# A nanobody against a Litorivivens transcriptional regulator

A lone tyrosine stood among the charged and aliphatic side chains of a mostly helical site on the target, a Litorivivens transcriptional regulator with an XRE-family HTH domain. All structures and outcomes here were computed, and none was confirmed by experiment.

Target sequence: MNQKVKATKSERAAVVAEAVLETAHLLGMKDKTLAEVLGLSPGMVSNLRHGKAELEEGKHPFEMAVALIRIYRSLAGIVGLQEKHLRGWFNAHNADLGAVPAELVRKPQGLFTTLTYLDSHRAII

Starting nanobody: EVQLVESGGGLVQPGGSLRLSCAASGFDFEYNAMAWFRQAPGKEREGVSGINGRSGRTYYADSVKGRFTISSDNAKNTVYLQMNSLRPEDTAVYYCARIGPYLSLEITPSDVDYWGKGTLVTVSS

This is the structural model for those sequences.
């Protein structure tokens, strides 16, 4: 059990790091903004990108990464998979949220508010 | 816009080898994960192998580990599946697929955001 959990934990962390970098690209998010979302320095995001650092499961940056990936997946379920539509929604003022989602996600409260909003709308599929 | 074109399928004897190719266009290959799936007659599609375009991290189904090798050429936006020591149970239509940002270690059809048309591999005496 313990060996399996430790190996699985390391593998999950690597998958999440790869997925959040992909998510940021698909949403048009610059590294400085991604660093802010994750609660990391821009240098640390650069280290993640180049394989010189890891996200650690159970820590704040890992949890923020998971939330951002879930935002992408819920959004894609609503507006489809085209980058134009994803980025269009993400960067436009949303009347229901009273803000631009791209700005909201820079803070943890706004990140989870955006996720909750999208999850409540994804069921249409 | 997004295109995935598989090639390299055909008839091969047990113990033989084949190399499948998937030429991708319409998206930034480096910021996506790619996978091979297969579907045998009367069975559901199953994940065979995957590769992250940025990190080069790979995944293999247990049934193909040690026999199949996935690789990519980012300059050509092409993913390859080298299949060695082929068995009759490897007979299937093989699909190239693009995977959206992904939270799980298992690759399932629900993780695919774009499918190729497939290429038939037949392993028979």
């Amino acid at each position: 059990m313990n060996q399996k959990v430790k190996a699985t934990k390391s593998e999950r962390a690597a998958v999440v790091a790869e997925a959040v970098l992909e998510t940021a690209h698909l949403l048009g998010m610059k590294d400085k903004t991604l660093a802010e979302v994750l609660g990391l320095s821009p240098g640390m995001v650069s280290n993640l990108r180049h394989g010189k650092a890891e996200l650690e499961e159970g820590k704040h940056p890992f949890e923020m990464a998971v939330a951002l990936i879930r935002i992408y997946r819920s959004l894609a379920g609503i507006v489809g998979l085209q980058e134009k539509h994803l980025r269009g929604w993400f960067n436009a003022h949303n009347a229901d949220l009273g803000a631009v989602p791209a700005e909201l996600v820079r803070k943890p409260q706004g990140l989870f508010t955006t996720l909750t909003y999208l999850d409540s709308h994804r069921a249409i599929i | 816009e997004v295109q995935l074109v598989e090639s390299g399928g055909g008839l091969v004897q047990p113990g033989g080898s084949l190399r499948l190719s998937c030429a991708a266009s319409g998206f930034d290959f480096e910021y996506n994960a790619m996978a091979w799936f297969r579907q045998a007659p009367g069975k559901e599609r199953e994940g065979v192998s995957g590769i992250n375009g940025r990190s080069g991290r790979t995944y293999y189904a247990d049934s193909v580990k040690g026999r199949f090798t996935i690789s990519s050429d980012n300059a050509k936006n092409t993913v390859y599946l080298q299949m060695n020591s082929l068995r009759p149970e490897d007979t299937a239509v093989y699909y190239c697929a693009r995977i959206g940002p992904y939270l799980s270690l298992e690759i399932t059809p629900s993780d695919v955001d774009y499918w190729g048309k497939g290429t038939l591999v037949t392993v028979s005496s």

Each mutant was made from the best design so far, called the template, and compared with it. Numbering runs sequentially along each chain and follows no antibody scheme.

## The CDR3 and CDR2 loops

The starting nanobody had no reliable placement on the target, so its contacts were unknown. The first swap, L105I, moved a side-chain branch in CDR3. The predicted affinity it conferred trailed the template's, and the placement stayed uncertain.

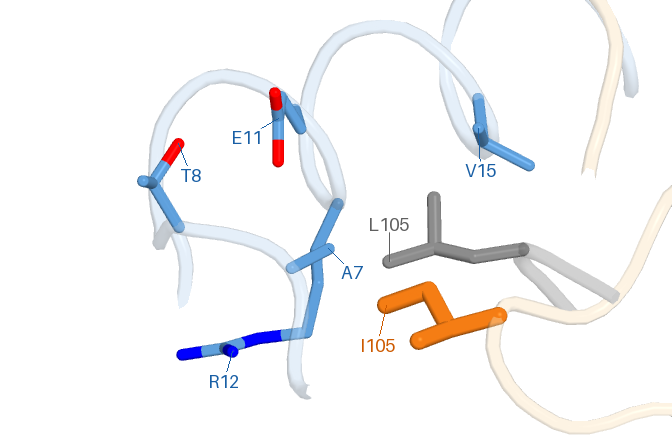
L105I, with the old side chain in gray, the new in orange, and target residues including A7, E11 and V15 in blue. Dashes in these pictures mark polar contacts in a single prediction; some don't hold up in repeat predictions, and the text doesn't count them.

The next mutant combined N52K in CDR2 with P101W and S104F in CDR3. These swaps were predicted to leave the nanobody binding less tightly. No dependable structure emerged to explain why.

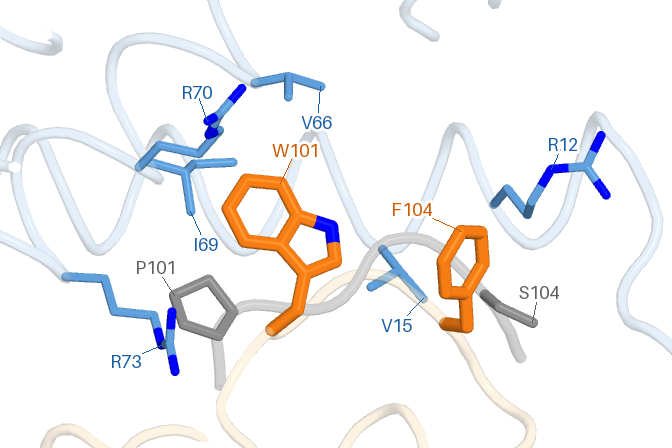
P101W and S104F near target V15, I69 and R73, with the old binder laid onto the new pose.

P101V alone replaced a rigid ring with a branched side chain. This mutant performed worse than the template in the prediction, again without a settled position.

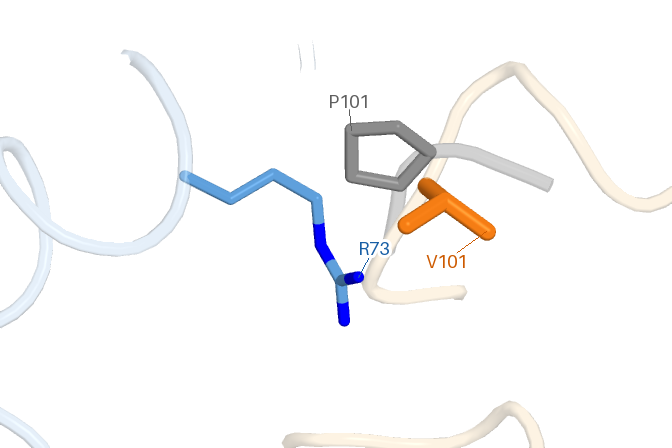
P101V near target R73, with the old binder laid onto the new pose.

N52R put a long, positive side chain in place of a short amide. Predicted affinity rose, and the mutant became the template. The nanobody now had a defined position, with its R52 lying against target E18 and forming salt bridges to E18 and E22. These glutamates sat one helical turn apart, a spacing that probably suited arginine's broad guanidinium group.

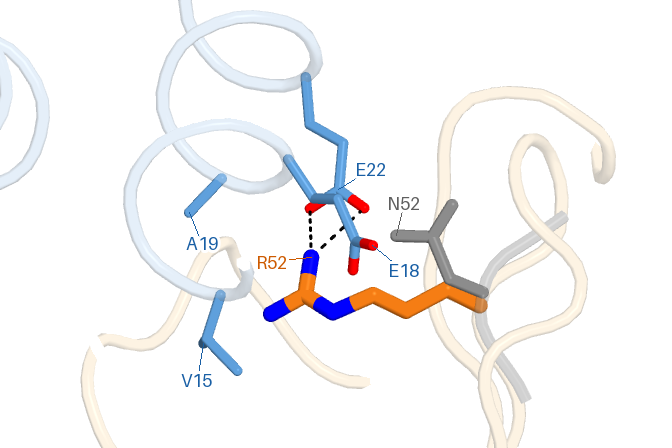
N52R beside target V15, E18, A19 and E22.

## Along the target's glutamate-bearing helix

Y31Q, S55R and P101V came together. Binder Y31 had touched target H25, and binder S55 target E18. Binder P101 had nestled among target A19, E22, T23, L26 and Y72, its backbone hydrogen-bonded to R73. The computed affinity fell far short of the template's, and the placement became unreliable. Possibly an arginine beside binder R54 crowded too much positive charge near target R49.

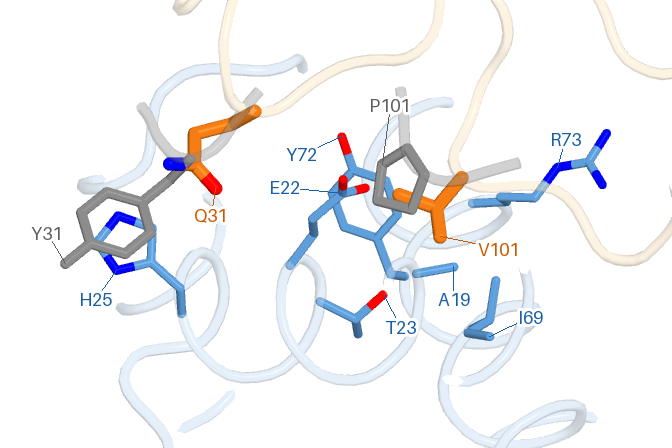
P101V and Y31Q with target A19, E22, H25, Y72 and R73.

S55R and P101V were then joined by R54S, which removed the binder arginine lying near target R49. The three were predicted to leave the nanobody binding more tightly, and were kept. Binder S54 hydrogen-bonded to target E22. Binder R55 formed salt bridges to target E18 and E54, and hydrogen bonds to the backbone of A14, L48 and A53. Binder V101 rested on target A19 and Y72. Shifting the positive charge along by one position probably traded repulsion for attraction, although no swap was isolated.

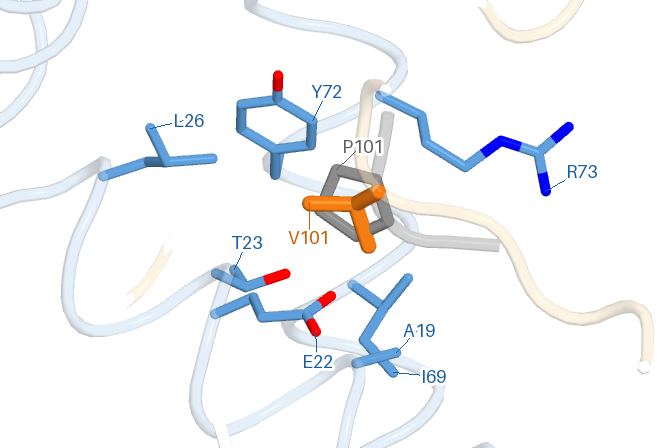
P101V among target A19, E22, L26 and Y72.

D28N, Y31G and V101L followed. Binder D28 and Y31 had both leaned on target H25, with Y31 also reaching target R49, while binder V101 met target A19 and Y72. In the model, this mutant performed far worse than the template. It had no trustworthy placement, so contacts could not identify the cause.

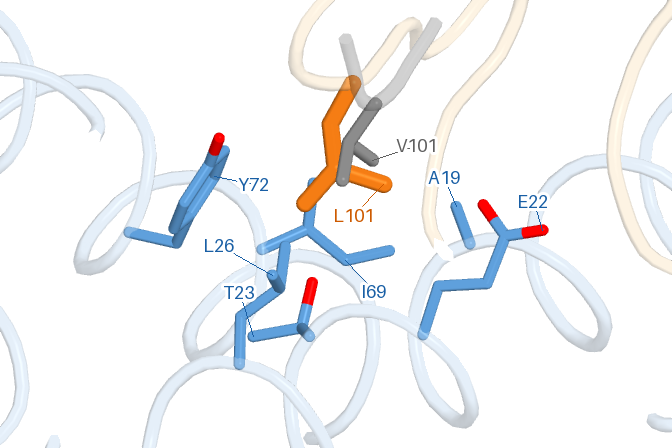
V101L among target A19, T23, L26 and Y72.

## CDR3 and the hydrophobic surface

R57N, L103F and D113M changed, respectively, a salt bridge to target E18, contacts with target V15 and V16, and a contact with target L81. Predicted affinity sank below the template's. Binder N57 hydrogen-bonded to E18, F103 moved to target V66 and I69, and M113 stayed on L81. Binder R55 also lost its salt bridge to E18, so weaker charge pairing may have contributed.

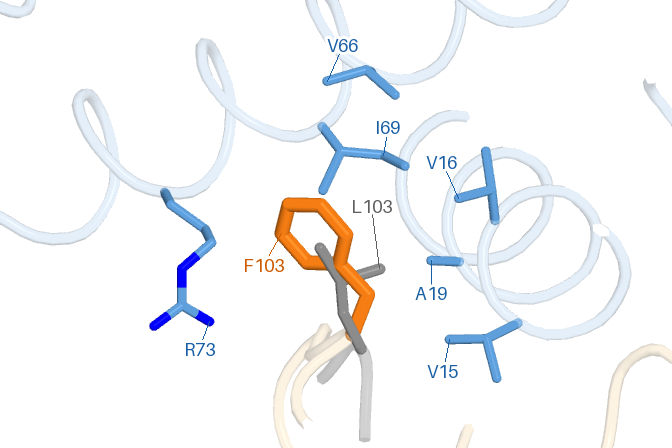
L103F near target V15, V16, V66 and I69.

Y102S and L105P replaced a tyrosine that grazed target V15 and A19 and a leucine that lay on target A7 and E11. The modelled affinity they conferred exceeded the template's, and both were carried forward. The new residues touched the target only lightly, but binder L103 gained target V66 and I69, and binder R57 gained target A14. A better-seated CDR3 may have outweighed the hydrogen bonds that CDR2 lost to target E22 and A14.

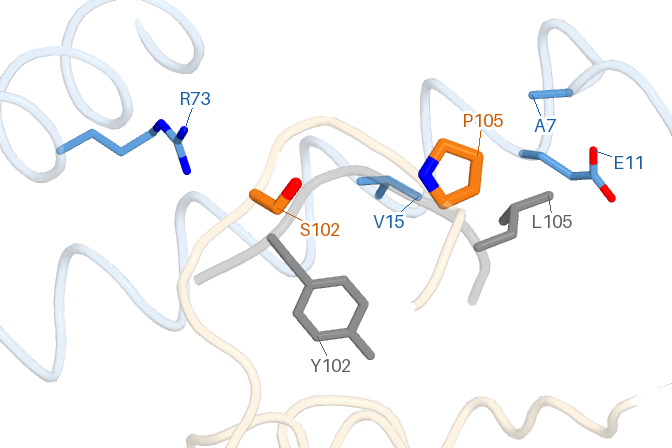
L105P and Y102S with target A7, E11, V15 and R73.

D113Y and Y114V altered neighbors that both rested on target L81. The pair was predicted to leave the nanobody binding far less tightly. Binder Y113 kept that contact, V114 had no lasting partner, and contacts with target H25, A14 and V66 disappeared. The base of CDR3 may have helped orient the whole binding face.

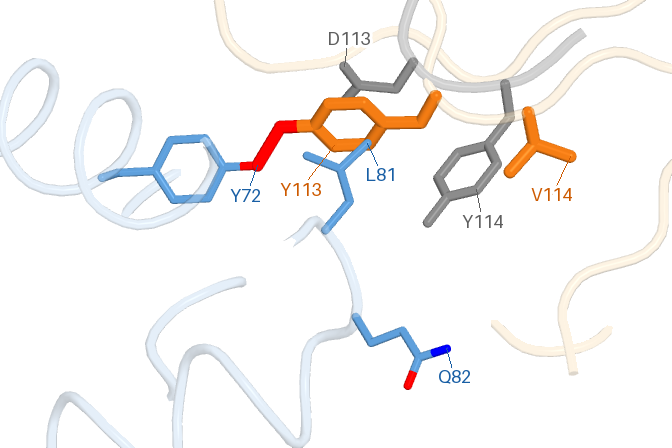
D113Y and Y114V near target Y72, L81 and Q82.

## Around target H25, R49 and Y72

Y31Q alone replaced the ring that lay against target H25. This mutant performed about on par with the template in the prediction and was not kept. Binder Q31 still touched H25 and added a hydrogen bond to target R49, which perhaps only made up for the lost aromatic surface.

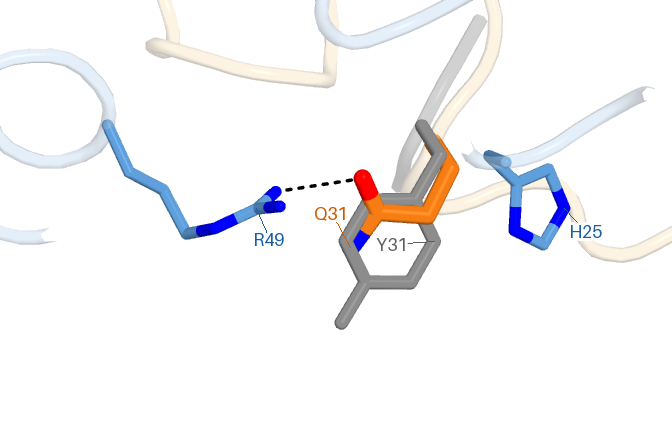
Y31Q beside target H25 and R49.

Y31Q was next combined with S102P and V112I. Binder S102 had brushed target V15, A19 and R73, while binder V112 had no regular contact. Computed affinity dropped below the template's. The nanobody shifted, and its P102 settled among target A19, E22, T23, L26 and Y72, with a backbone hydrogen bond to R73. Binder R52, R57 and V101 lost their packing against target E18, A14 and A19, respectively, which may have cost more than the proline gained.

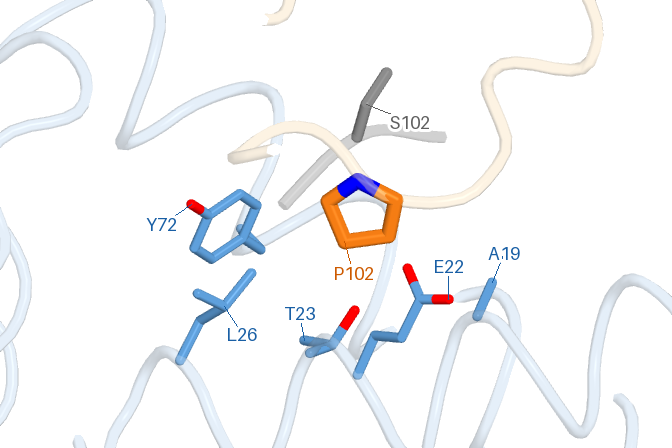
S102P near target A19, L26 and Y72, with the old binder laid onto the new pose.

F27L, S102Y and L103F changed a residue with no stable contact, the lightly touching serine, and the leucine on target V66 and I69. The predicted affinity trailed the template's by a wide margin. Binder L27 found no partner, Y102 only skimmed the surface, and F103 touched target I69 alone. Both mutants carrying L103F had lost ground, suggesting that the ring fitted poorly, though it was never tested alone.

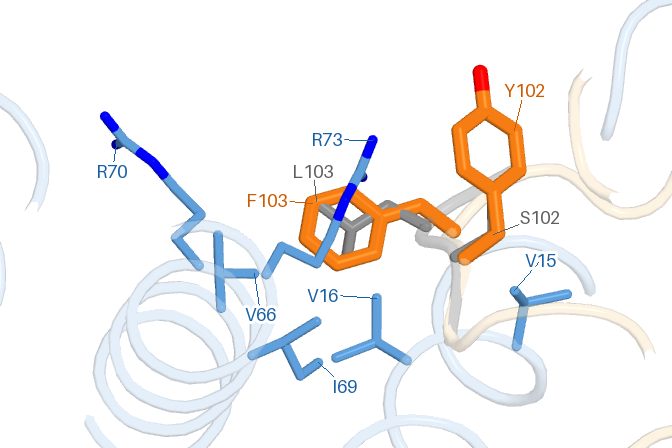
L103F and S102Y with target V15, V66, I69 and R73.

## The acidic patch and its surroundings

Y31S and R55V shortened the tyrosine on target H25 and the arginine that paired with target E18 and E54 and bonded to the backbone of L48 and A53. The swaps were predicted to loosen binding greatly. Binder S31 still met H25, but V55 touched only target H50, and binder R52 lost its salt bridge to target E22. Valine offers neither charge nor side-chain hydrogen bonds, which probably undid this polar network.

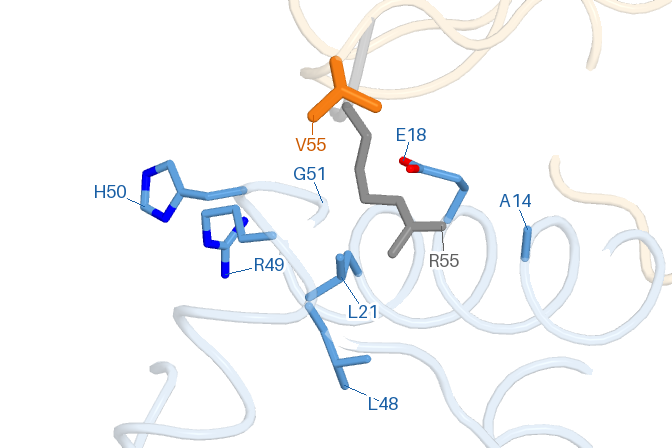
R55V near target E18, L48, R49 and H50.

V112I alone enlarged a binder residue that had no persistent contact. In the model, the mutant performed about as well as the template, which was retained. The isoleucine likewise failed to engage the target, probably explaining the indifference.

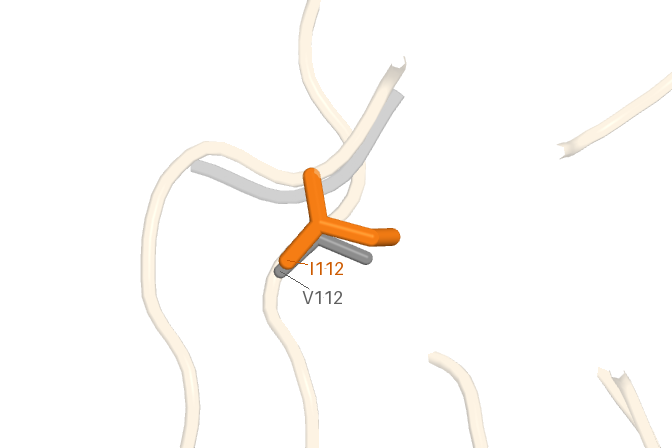
V112I, with no target residue close enough to be drawn.

Y31Q and S102P returned with E106P. The old tyrosine had touched target H25, the serine had grazed target V15, A19 and R73, and the glutamate had no steady partner. Predicted affinity climbed above the template's, and all three swaps were kept. Binder Q31 hydrogen-bonded to target R49, and binder N32 to target H25. Binder P102 lay on target A19 and Y72, its backbone bonded to R73, and this time binder R52 packed against both E18 and E22 of the target. P106 made no lasting contact, but may have helped by stiffening CDR3 or removing a negative charge.

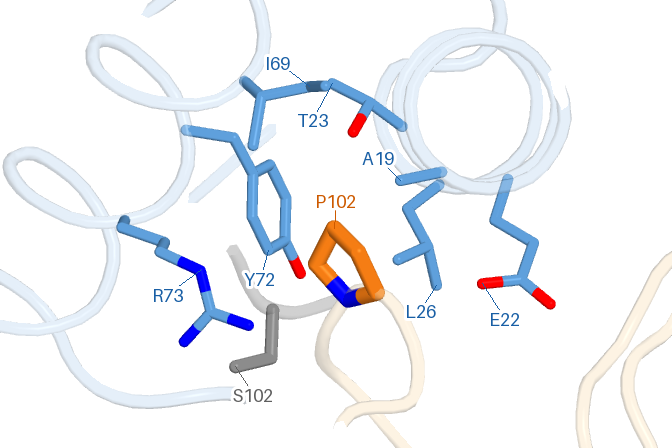
S102P near target A19, Y72 and R73, with the old binder laid onto the new pose.

D28Y, R52S and R55Y replaced the aspartate on target H25 and the arginines paired with target E18, E22 and E54. The computed affinity they conferred lagged far behind the template's. Binder Y28 lost H25, S52 hydrogen-bonded to target E18, and Y55 lay on target A17, E18 and L21 while bonding to the backbone of L48. These neutral contacts apparently could not replace the salt bridges.

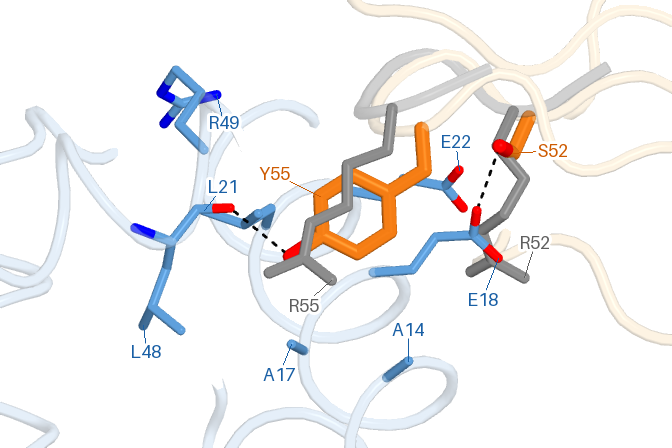
R55Y and R52S with target A17, E18, L21, E22 and L48.

## The interface as a whole

The best design carried Y31Q, N52R, R54S, S55R, P101V, Y102P, L105P and E106P. It was predicted to be far better than the start, with a confidently modelled interface.

Final nanobody: EVQLVESGGGLVQPGGSLRLSCAASGFDFEQNAMAWFRQAPGKEREGVSGIRGSRGRTYYADSVKGRFTISSDNAKNTVYLQMNSLRPEDTAVYYCARIGVPLSPPITPSDVDYWGKGTLVTVSS

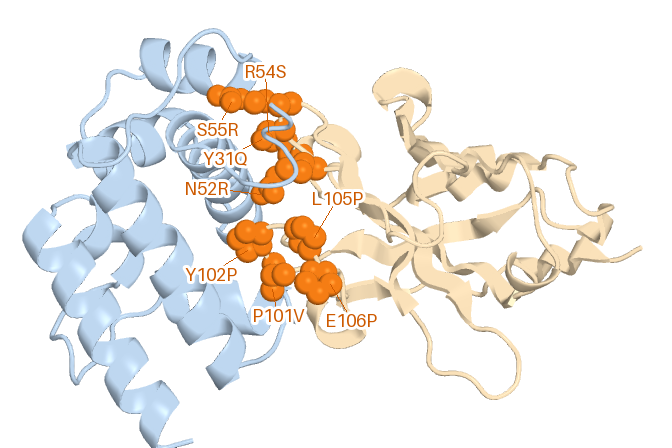
The final complex, with the target in pale blue, the binder in pale orange, and side chains that differ from the start as orange spheres.

Above all, the predictions favored arginines at binder positions 52, 55 and 57, facing the target's acidic patch of E18, E22 and E54. Only R52 showed its benefit as a single swap. They also favored a small, neutral residue at binder position 54, near target R49.

In CDR3, the preferred arrangement put compact, nonpolar V101 and P102 against target Y72, with backbone hydrogen bonds from the loop to target E22, Y72 and R73. Both swaps depended on their companions, and prolines at binder positions 105 and 106 also arrived only in combinations. At the edges, binder D28, Q31 and N32 gathered around target H25, and binder D113 rested on target L81.

The predictions disfavored combinations that removed the arginines at binder positions 52, 55 or 57, put phenylalanine at 103 or a side chain larger than valine at 101, shrank position 31 to glycine or serine, or replaced D113 and Y114 together.